# Shaping a nanobody against SdhE

One leucine, on a helix near the end of the target chain, has side chains from all three of a nanobody's binding loops (CDR1, CDR2 and CDR3) gathered around it. It belongs to the FAD assembly factor SdhE from Piscirickettsiaceae, in a site that mixes hydrophobic and charged residues.

Target sequence: MTKMQDSETQQAWLNRTLFQCKRGNLETELLLVAYAPKLLTASKQQQTLFLKLLNESDQDLFYWLLPNSLAQRPSCSWIPEEYQTLIMDIRDNYLISTR

Starting nanobody: EVQLLESGGGEVQPGGSLRLSCAASGFTLSEAIMSWYRQAPGKQREWVSTIFFNGITEYAESVKGRFTISRDNAKNTLYLQMSSLRAEDTAVYYCAAVEFAELLYKPPFEDAVEYWGQGTLVTVKP

Backbone model:
């Protein structure tokens, strides 16, 4: 499926990806780190999308992952369409895995 | 201003069906964790069902297989389809919305609920 993943150990890929999850904001990092292991069985497209997300600015990641009050965001809470499912998966993974 | 407005409650015979609606305004429904709760006379409010961001659903054991939570993002509306209703389902049903960030620090979802609807009464005849 993913040629890059087939040509390297899953642990090496995961370690590299986890390093890229590091952030100054602990909550953002927590969500990203909790999700990264799920990518070991994900498609190449999903892995590439996650790595692309990690290159977005820390402020955008914080805003998308940890939105402010609902009242402040009726139509202004905007996540780029390509990331919407991924962001929601990252949030859901944390909520379901820590219940 | 955030508002949750429930409707669809009423009186029904045992074994009957009802669909509850919760119209959300002042926020985008898909940006919150949405749940249904209910409170029977003389009892504590109890969790019924939750729909997660990507549509994963969970149910209390007492309603599993009989109730279905769903949403229509275009209408900004949450639903609870109830079937095979029993007398013990008699309660005021509440729509609830919670911000994701609040759930990081408040493990019981009910404690993190930011907005409650006013409730809609469901009465299942004995």
């Amino acid at each position: 499926m993913t040629k890059m993943q087939d040509s390297e150990t899953q642990q090496a890929w995961l370690n590299r990806t986890l390093f890229q999850c590091k952030r100054g904001n602990l909550e953002t990092e927590l969500l990203l780190v909790a999700y990264a292991p799920k990518l070991l069985t994900a498609s190449k497209q999903q892995q590439t999308l996650f790595l692309k997300l990690l290159n977005e600015s820390d402020q955008d990641l914080f805003y998308w992952l940890l939105p402010n009050s609902l009242a402040q965001r009726p139509s202004c809470s905007w996540i780029p369409e390509e990331y919407q499912t991924l962001i929601m998966d990252i949030r859901d993974n944390y909520l379901i895995s820590t219940r | 201003e955030v508002q949750l407005l429930e409707s669809g409650g009423g009186e029904v015979q045992p074994g009957g069906s009802l669909r509850l609606s919760c119209a959300a305004s002042g926020f985008t429904l898909s940006e919150a964790i949405m749940s249904w709760y209910r409170q029977a006379p003389g009892k504590q409010r109890e969790w019924v069902s939750t729909i997660f961001f990507n549509g994963i659903t969970e149910y209390a054991e007492s309603v599993k297989g009989r109730f279905t939570i769903s949403r229509d993002n275009a209408k900004n509306t949450l639903y609870l389809q109830m079937s095979s209703l029993r007398a013990e389902d008699t309660a005021v049903y509440y729509c609830a919305a919670v911000e994701f960030a609040e759930l990081l620090y408040k493990p019981p979802f009910e404690d993190a609920v930011e907005y409650w609807g006013q409730g809609t009464l469901v009465t299942v005849k004995p």

That leucine is Leu95. Numbering runs sequentially along each chain, without an antibody scheme. The structures and outcomes here are computed predictions, unverified by measurement. Each candidate changes the running best nanobody and is compared with it.

Candidate 1. The changes are glutamate 31 to valine in CDR1 and leucine 103 to tryptophan in CDR3. Glu31 only grazes target Leu70, Arg73 and Ser77, while Leu103 rests against target Leu95. The pair is predicted to weaken binding greatly. No reliable bound arrangement emerges, so new contacts cannot be read. Tryptophan may crowd Leu95, though either change could be responsible.

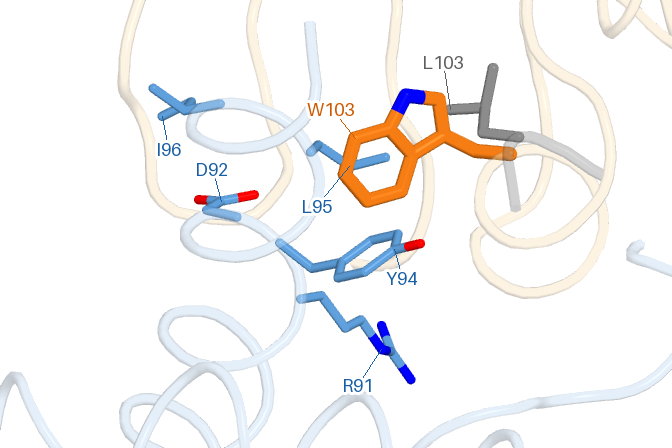
Leucine 103 to tryptophan, overlaid on the earlier pose, with the old side chain gray, the new one orange and target residues including Tyr94 and Leu95 blue. Each close-up shows one of several predicted models, with close polar atoms joined by dashes; the text counts only contacts that most of the models share.

Candidate 2. Phenylalanine 53 to histidine in CDR2 comes with glutamate 114 to tryptophan in CDR3. Phe53 lies against target Met88, Arg91 and Asp92, with a backbone hydrogen bond to Asp92; Glu114 hydrogen-bonds to target Ser69. The result is computed to be strongly unfavorable, leaving the nanobody's placement uncertain. A more polar ring, a lost hydrogen bond or tryptophan's bulk could each contribute.

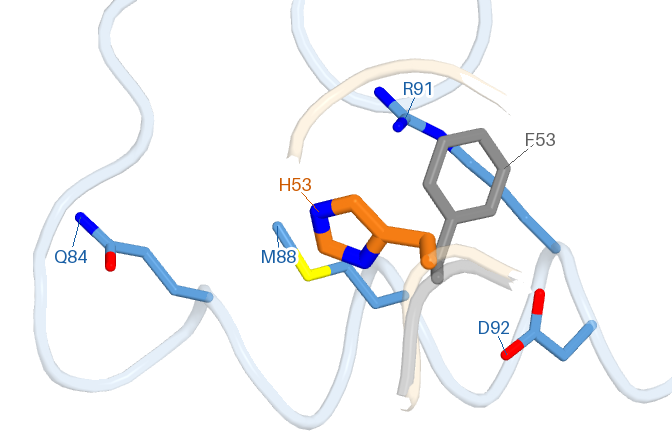
Phenylalanine 53 to histidine, overlaid on the earlier pose beside target Met88, Arg91 and Asp92.

Candidate 3. Glutamate 31 to lysine reverses a charge at the rim, and phenylalanine 53 to leucine replaces the ring beside target Met88. Together they are expected to hurt badly. The complex is poorly defined; perhaps leucine cannot cover the surface that a flat ring does, although lysine's share is unknown.

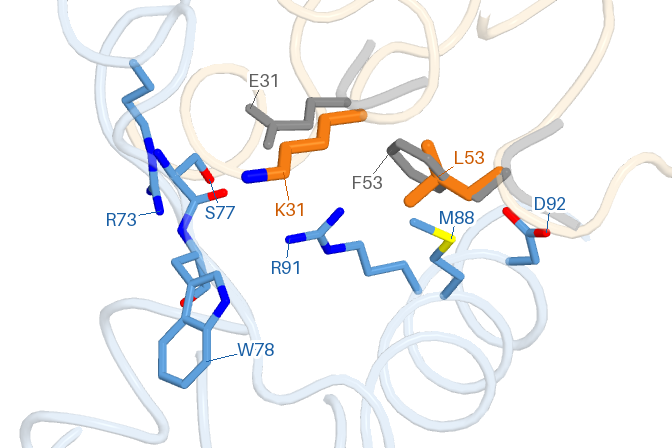
Phenylalanine 53 to leucine and glutamate 31 to lysine, on the earlier pose near target Arg73, Trp78 and Met88.

Candidate 4. Phenylalanine 100 to leucine alters a CDR3 residue nestled among target Leu31, Leu66, Arg91 and Leu95. This alone is predicted to be highly deleterious, with no dependable pose. The ring bridges separate stretches of the target chain, and leucine, though also hydrophobic, is probably too small to do so.

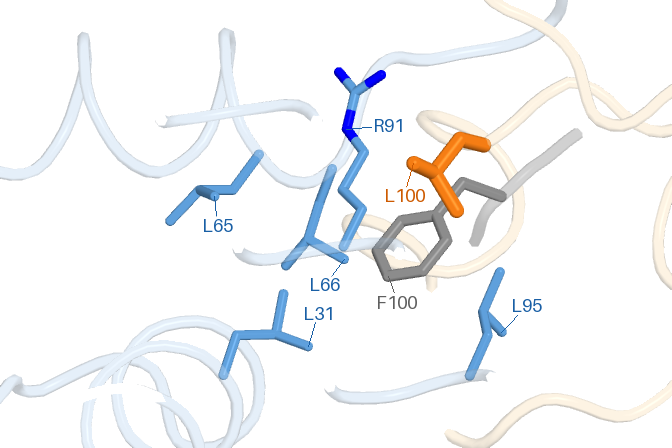
Phenylalanine 100 to leucine, on the earlier pose among target Leu31, Leu66, Arg91 and Leu95.

Candidate 5. In CDR3, glutamate 99 to arginine replaces a side chain lying against target Ser69 and Leu70. The change is computed to be very unfavorable. No trustworthy contacts emerge, but a long, positive side chain may fit poorly beside a segment that also carries target Arg73.

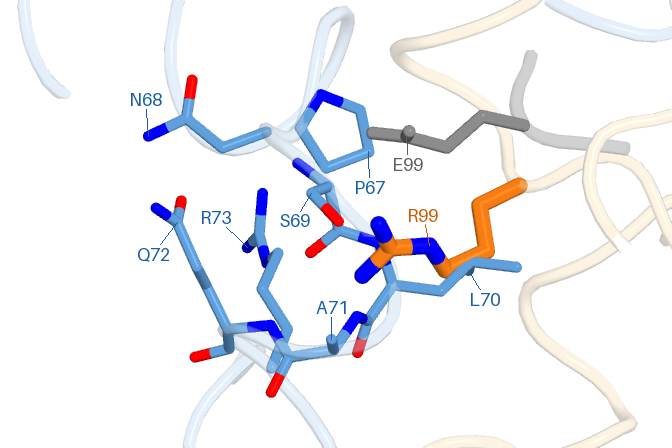
Glutamate 99 to arginine, on the earlier pose beside target Ser69, Leu70 and Arg73.

Candidate 6. Glutamate 31 to lysine returns at the rim, with asparagine 54 to alanine in CDR2. Asn54 hydrogen-bonds to target Asp89 and has a backbone hydrogen bond with Asp92. The combination is predicted to weaken binding sharply, and its placement is unresolved. Alanine offers these aspartates no side-chain hydrogen bond, a plausible cost that cannot be separated from lysine's effect.

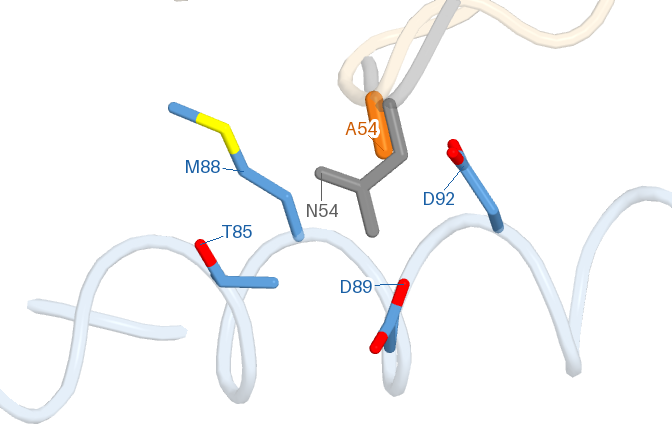
Asparagine 54 to alanine, on the earlier pose near target Asp89 and Asp92.

Candidate 7. Phenylalanine 53 to leucine joins glutamate 99 to arginine, altering the contacts with target Met88 and Leu70, respectively. The pair is expected to hurt severely and yields no convincing complex. Arginine was already damaging alone, so this says little about leucine.

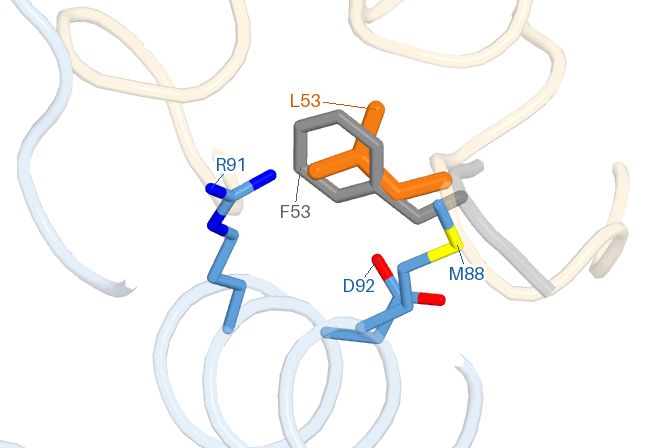
Phenylalanine 53 to leucine, on the earlier pose beside target Met88, Arg91 and Asp92.

Candidate 8. Glutamate 31 to aspartate shortens the acid near target Arg73, while phenylalanine 53 to leucine again removes the ring from Met88. This is predicted to be strongly deleterious, without a settled pose. Since position 31 keeps its charge and had little contact, suspicion falls on the missing ring.

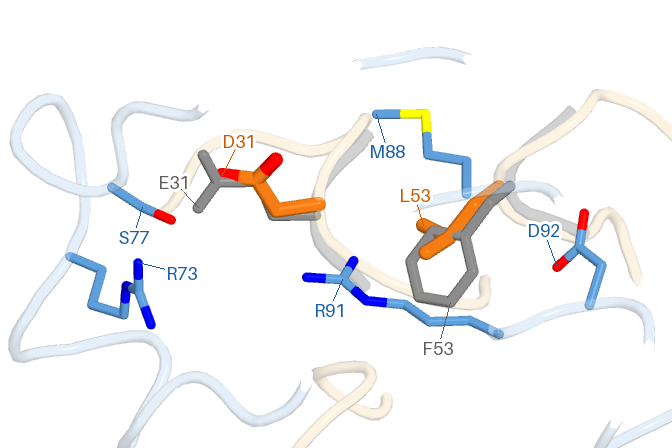
Phenylalanine 53 to leucine and glutamate 31 to aspartate, on the earlier pose near target Arg73, Ser77 and Met88.

Candidate 9. Phenylalanine 53 to arginine puts a positive charge where the ring meets target Met88, Arg91 and Asp92. The swap is computed to be highly unfavorable. Arginine could in principle pair with Asp92, but no reliable structure supports that. The patch seems to prefer a nonpolar face, and Arg91 may repel the newcomer.

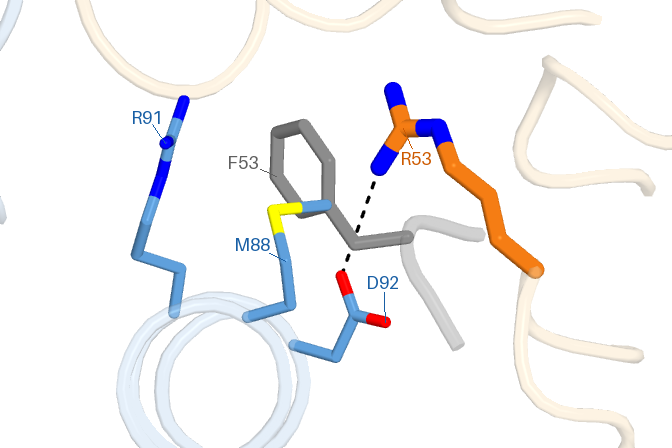
Phenylalanine 53 to arginine, with target Met88, Arg91 and Asp92.

Candidate 10. Glutamate 99 to asparagine makes the side chain against target Ser69 and Leu70 shorter and uncharged. It is predicted to weaken binding greatly, leaving the pose in doubt. With the arginine result, this suggests that fit here is sensitive to shape as well as any effect of charge.

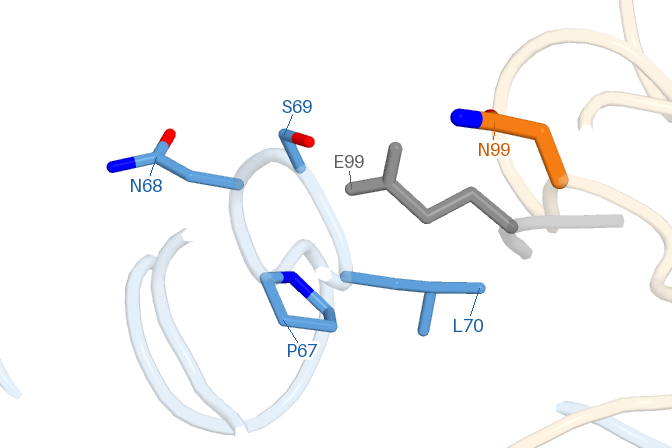
Glutamate 99 to asparagine, on the earlier pose beside target Ser69 and Leu70.

Candidate 11. Two rings are replaced: phenylalanine 52 to asparagine in CDR2 and tyrosine 105 to lysine in CDR3. Phe52 covers target Leu95 and Ile96; Tyr105 touches and hydrogen-bonds to target Glu27. These changes are expected to hurt a great deal. No clear complex forms in the prediction, possibly through lost packing at either spot.

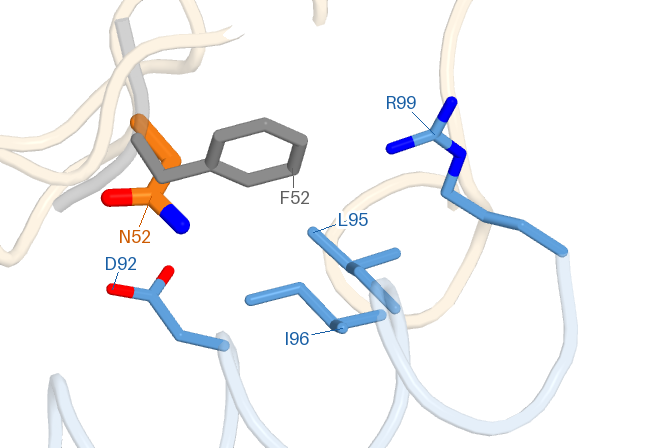
Phenylalanine 52 to asparagine, on the earlier pose near target Leu95 and Ile96.

Candidate 12. Phenylalanine 52 to valine shrinks the cover over target Leu95 and Ile96, and glutamate 99 to leucine removes the charge beside Ser69 and Leu70. The pair is computed to be very unfavorable, with uncertain placement. Valine may fall short of the helix, but its effect is not isolated.

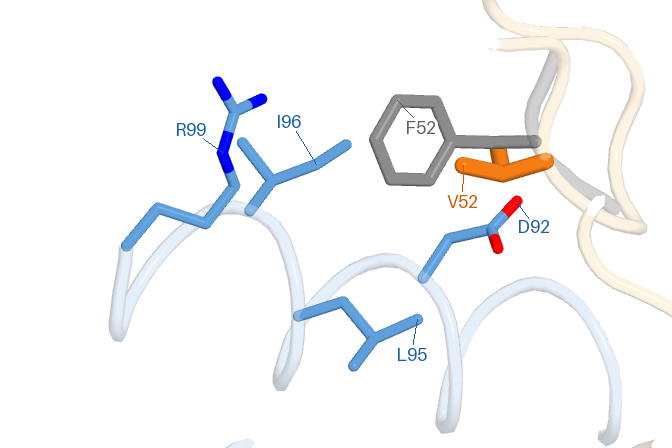
Phenylalanine 52 to valine, on the earlier pose near target Asp92, Leu95 and Ile96.

Candidate 13. Phenylalanine 109 to glutamine replaces a CDR3 ring leaning on target Arg99. The change is predicted to be severely deleterious, so the starting nanobody remains the running best. There is no dependable pose to inspect, but aromatic faces attract arginine's charged group, an interaction glutamine would probably lose.

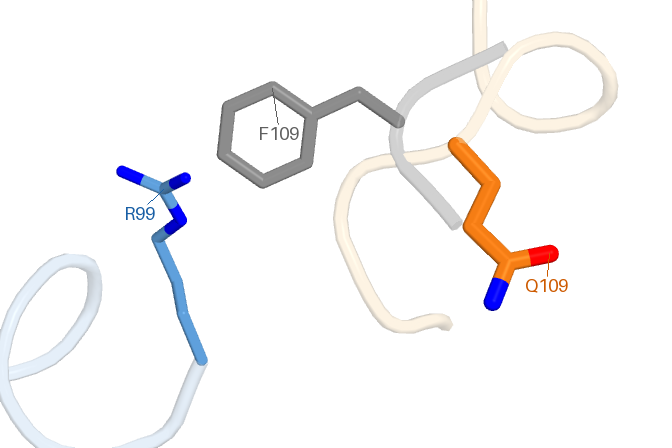
Phenylalanine 109 to glutamine, on the earlier pose beside target Arg99.

Candidate 14. Alanine 32 to tyrosine in CDR1 accompanies glutamate 99 to leucine. Both old residues touch target Leu70, and Glu99 also meets Ser69. The pair is predicted to strengthen binding, and both changes enter the running best. Tyr32 only brushes Ser69, and Leu99 has no consistent target contact. Elsewhere, binder Phe52 gains contact with target Asp92, and binder Leu104 gains a backbone hydrogen bond to Tyr94. Binder Val2 releases target Ala71, while Phe27 and Tyr115 release target Leu70. The changes may reshape the loops to sit better on the helix, though neither can be credited alone.

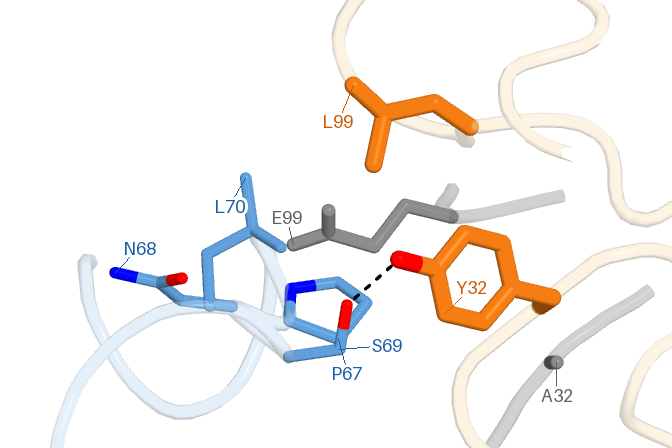
Glutamate 99 to leucine and alanine 32 to tyrosine, beside target Ser69 and Leu70.

Candidate 15. Isoleucine 33 to methionine lengthens the CDR1 side chain touching target Leu95. This is expected to hurt badly. Met33 still reaches Leu95, and binder Phe53 now touches it too, so the contacts do not explain the loss. Isoleucine's stiffer, branched shape may matter.

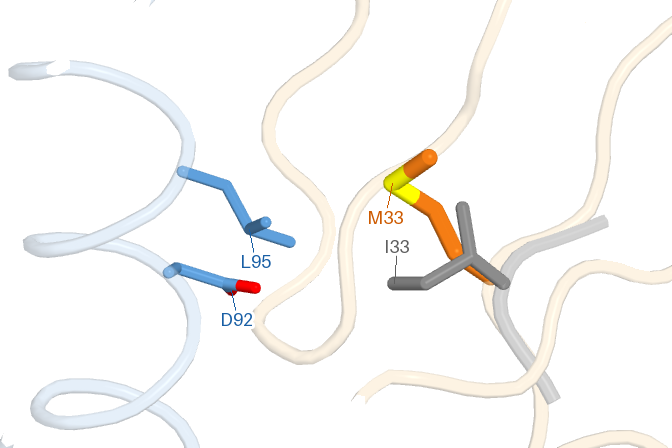
Isoleucine 33 to methionine, with target Asp92 and Leu95.

Candidate 16. Phenylalanine 53 to leucine now comes alone, at the contact with target Met88, Arg91 and Asp92. It is computed to be strongly unfavorable, and the pose becomes unreliable. With the change finally isolated, hydrophobicity appears insufficient here: the broad aromatic face probably matters.

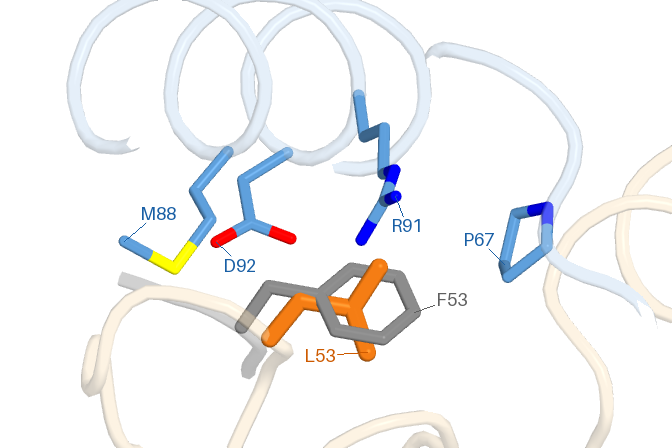
Phenylalanine 53 to leucine, on the earlier pose among target Pro67, Met88, Arg91 and Asp92.

Candidate 17. Asparagine 54 to serine shortens a residue that, in the running best, hydrogen-bonds to target Asp89 and Asp92 and rests against the latter. The change is predicted to be beneficial and is carried forward. Ser54 gives up Asp89 but keeps side-chain and backbone hydrogen bonds with Asp92. A compact hydroxyl, which alanine lacks, may serve that aspartate with less strain.

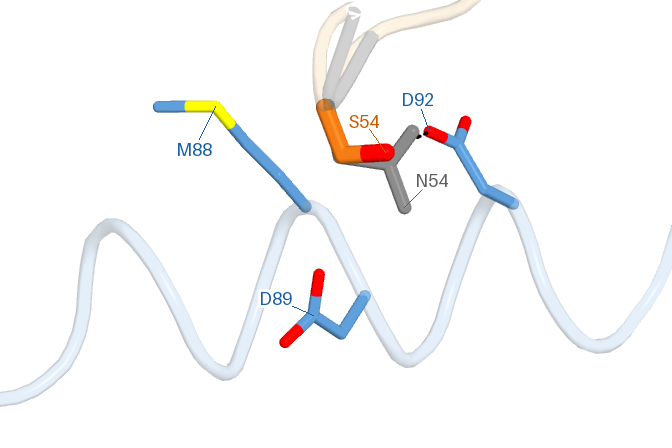
Asparagine 54 to serine, with target Met88, Asp89 and Asp92.

Candidate 18. Lysine 106 to arginine keeps the charge of a CDR3 residue lying along target Tyr94 and Thr98. The swap is predicted to be roughly neutral, and lysine stays. Arg106 only skims those residues, suggesting that close packing here contributes modestly.

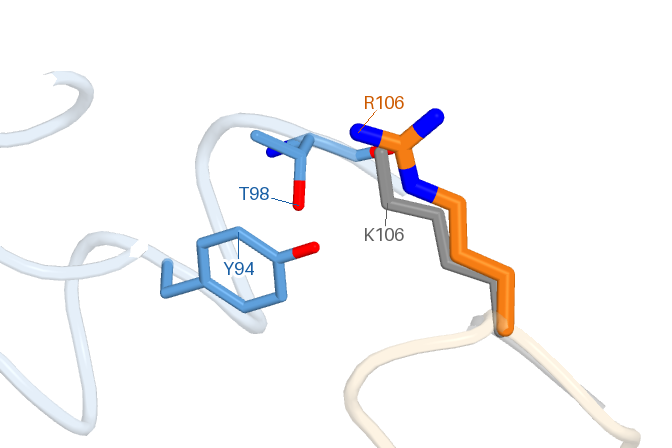
Lysine 106 to arginine, with target Tyr94 and Thr98.

Candidate 19. Isoleucine 33 to threonine alters a contact with target Leu95, while tyrosine 115 to leucine alters a CDR3 residue now lacking a stable target partner. Together they are predicted to weaken binding greatly, with no credible pose. A smaller, polar residue against Leu95 is the likelier cause, though Tyr115 could be supporting its own loop.

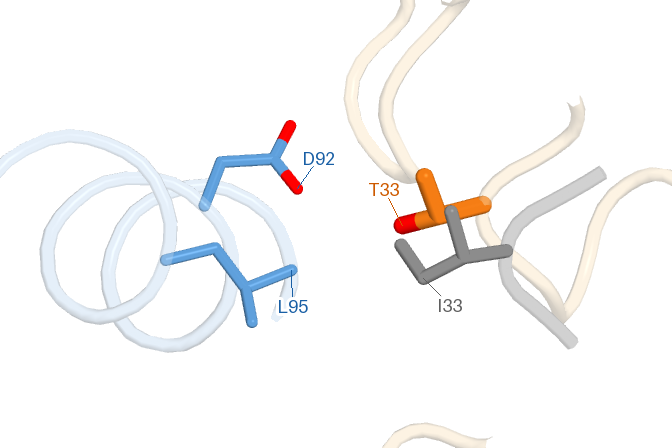
Isoleucine 33 to threonine, with target Asp92 and Leu95.

The overall best is candidate 17, carrying alanine 32 to tyrosine, asparagine 54 to serine and glutamate 99 to leucine. It is computed to be far more favorable than the start, with moderate confidence in its predicted interface.

Final nanobody: EVQLLESGGGEVQPGGSLRLSCAASGFTLSEYIMSWYRQAPGKQREWVSTIFFSGITEYAESVKGRFTISRDNAKNTLYLQMSSLRAEDTAVYYCAAVLFAELLYKPPFEDAVEYWGQGTLVTVKP

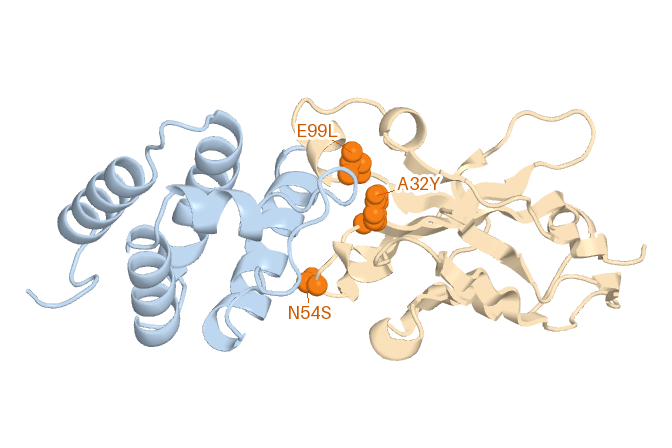
The final complex, with the target pale blue, the binder pale orange and side chains that differ from the start as orange spheres.

Above all, the predictions favor a closely fitted hydrophobic cover around target Leu95, supplied by binder Ile33, Phe52, Phe100 and Leu103, with Ile56 on neighboring target Ile96. Phe53 extends it toward target Met88 and Pro67, and Leu104 toward target Leu31, Leu66 and Tyr94. Single changes give the clearest support for phenylalanine at 53 and 100 and isoleucine at 33.

Around that core, the preferred design has polar partners: a small hydrogen-bonding side chain at 54 for target Asp92, Tyr105 for target Glu27, and Glu58 in a salt bridge with target Arg99. Position 106 accepts lysine or arginine. Tyr32 and Leu99 are favored as a pair despite little direct contact, and Phe109 seems worth keeping, though it is not among the final contacts.

The predictions argue against shrinking the central rings, adding polarity to the hydrophobic cover, or placing arginine or asparagine at binder position 99. They favor a snug fit on the Leu95 helix, even when contacts around target Leu70 are given up.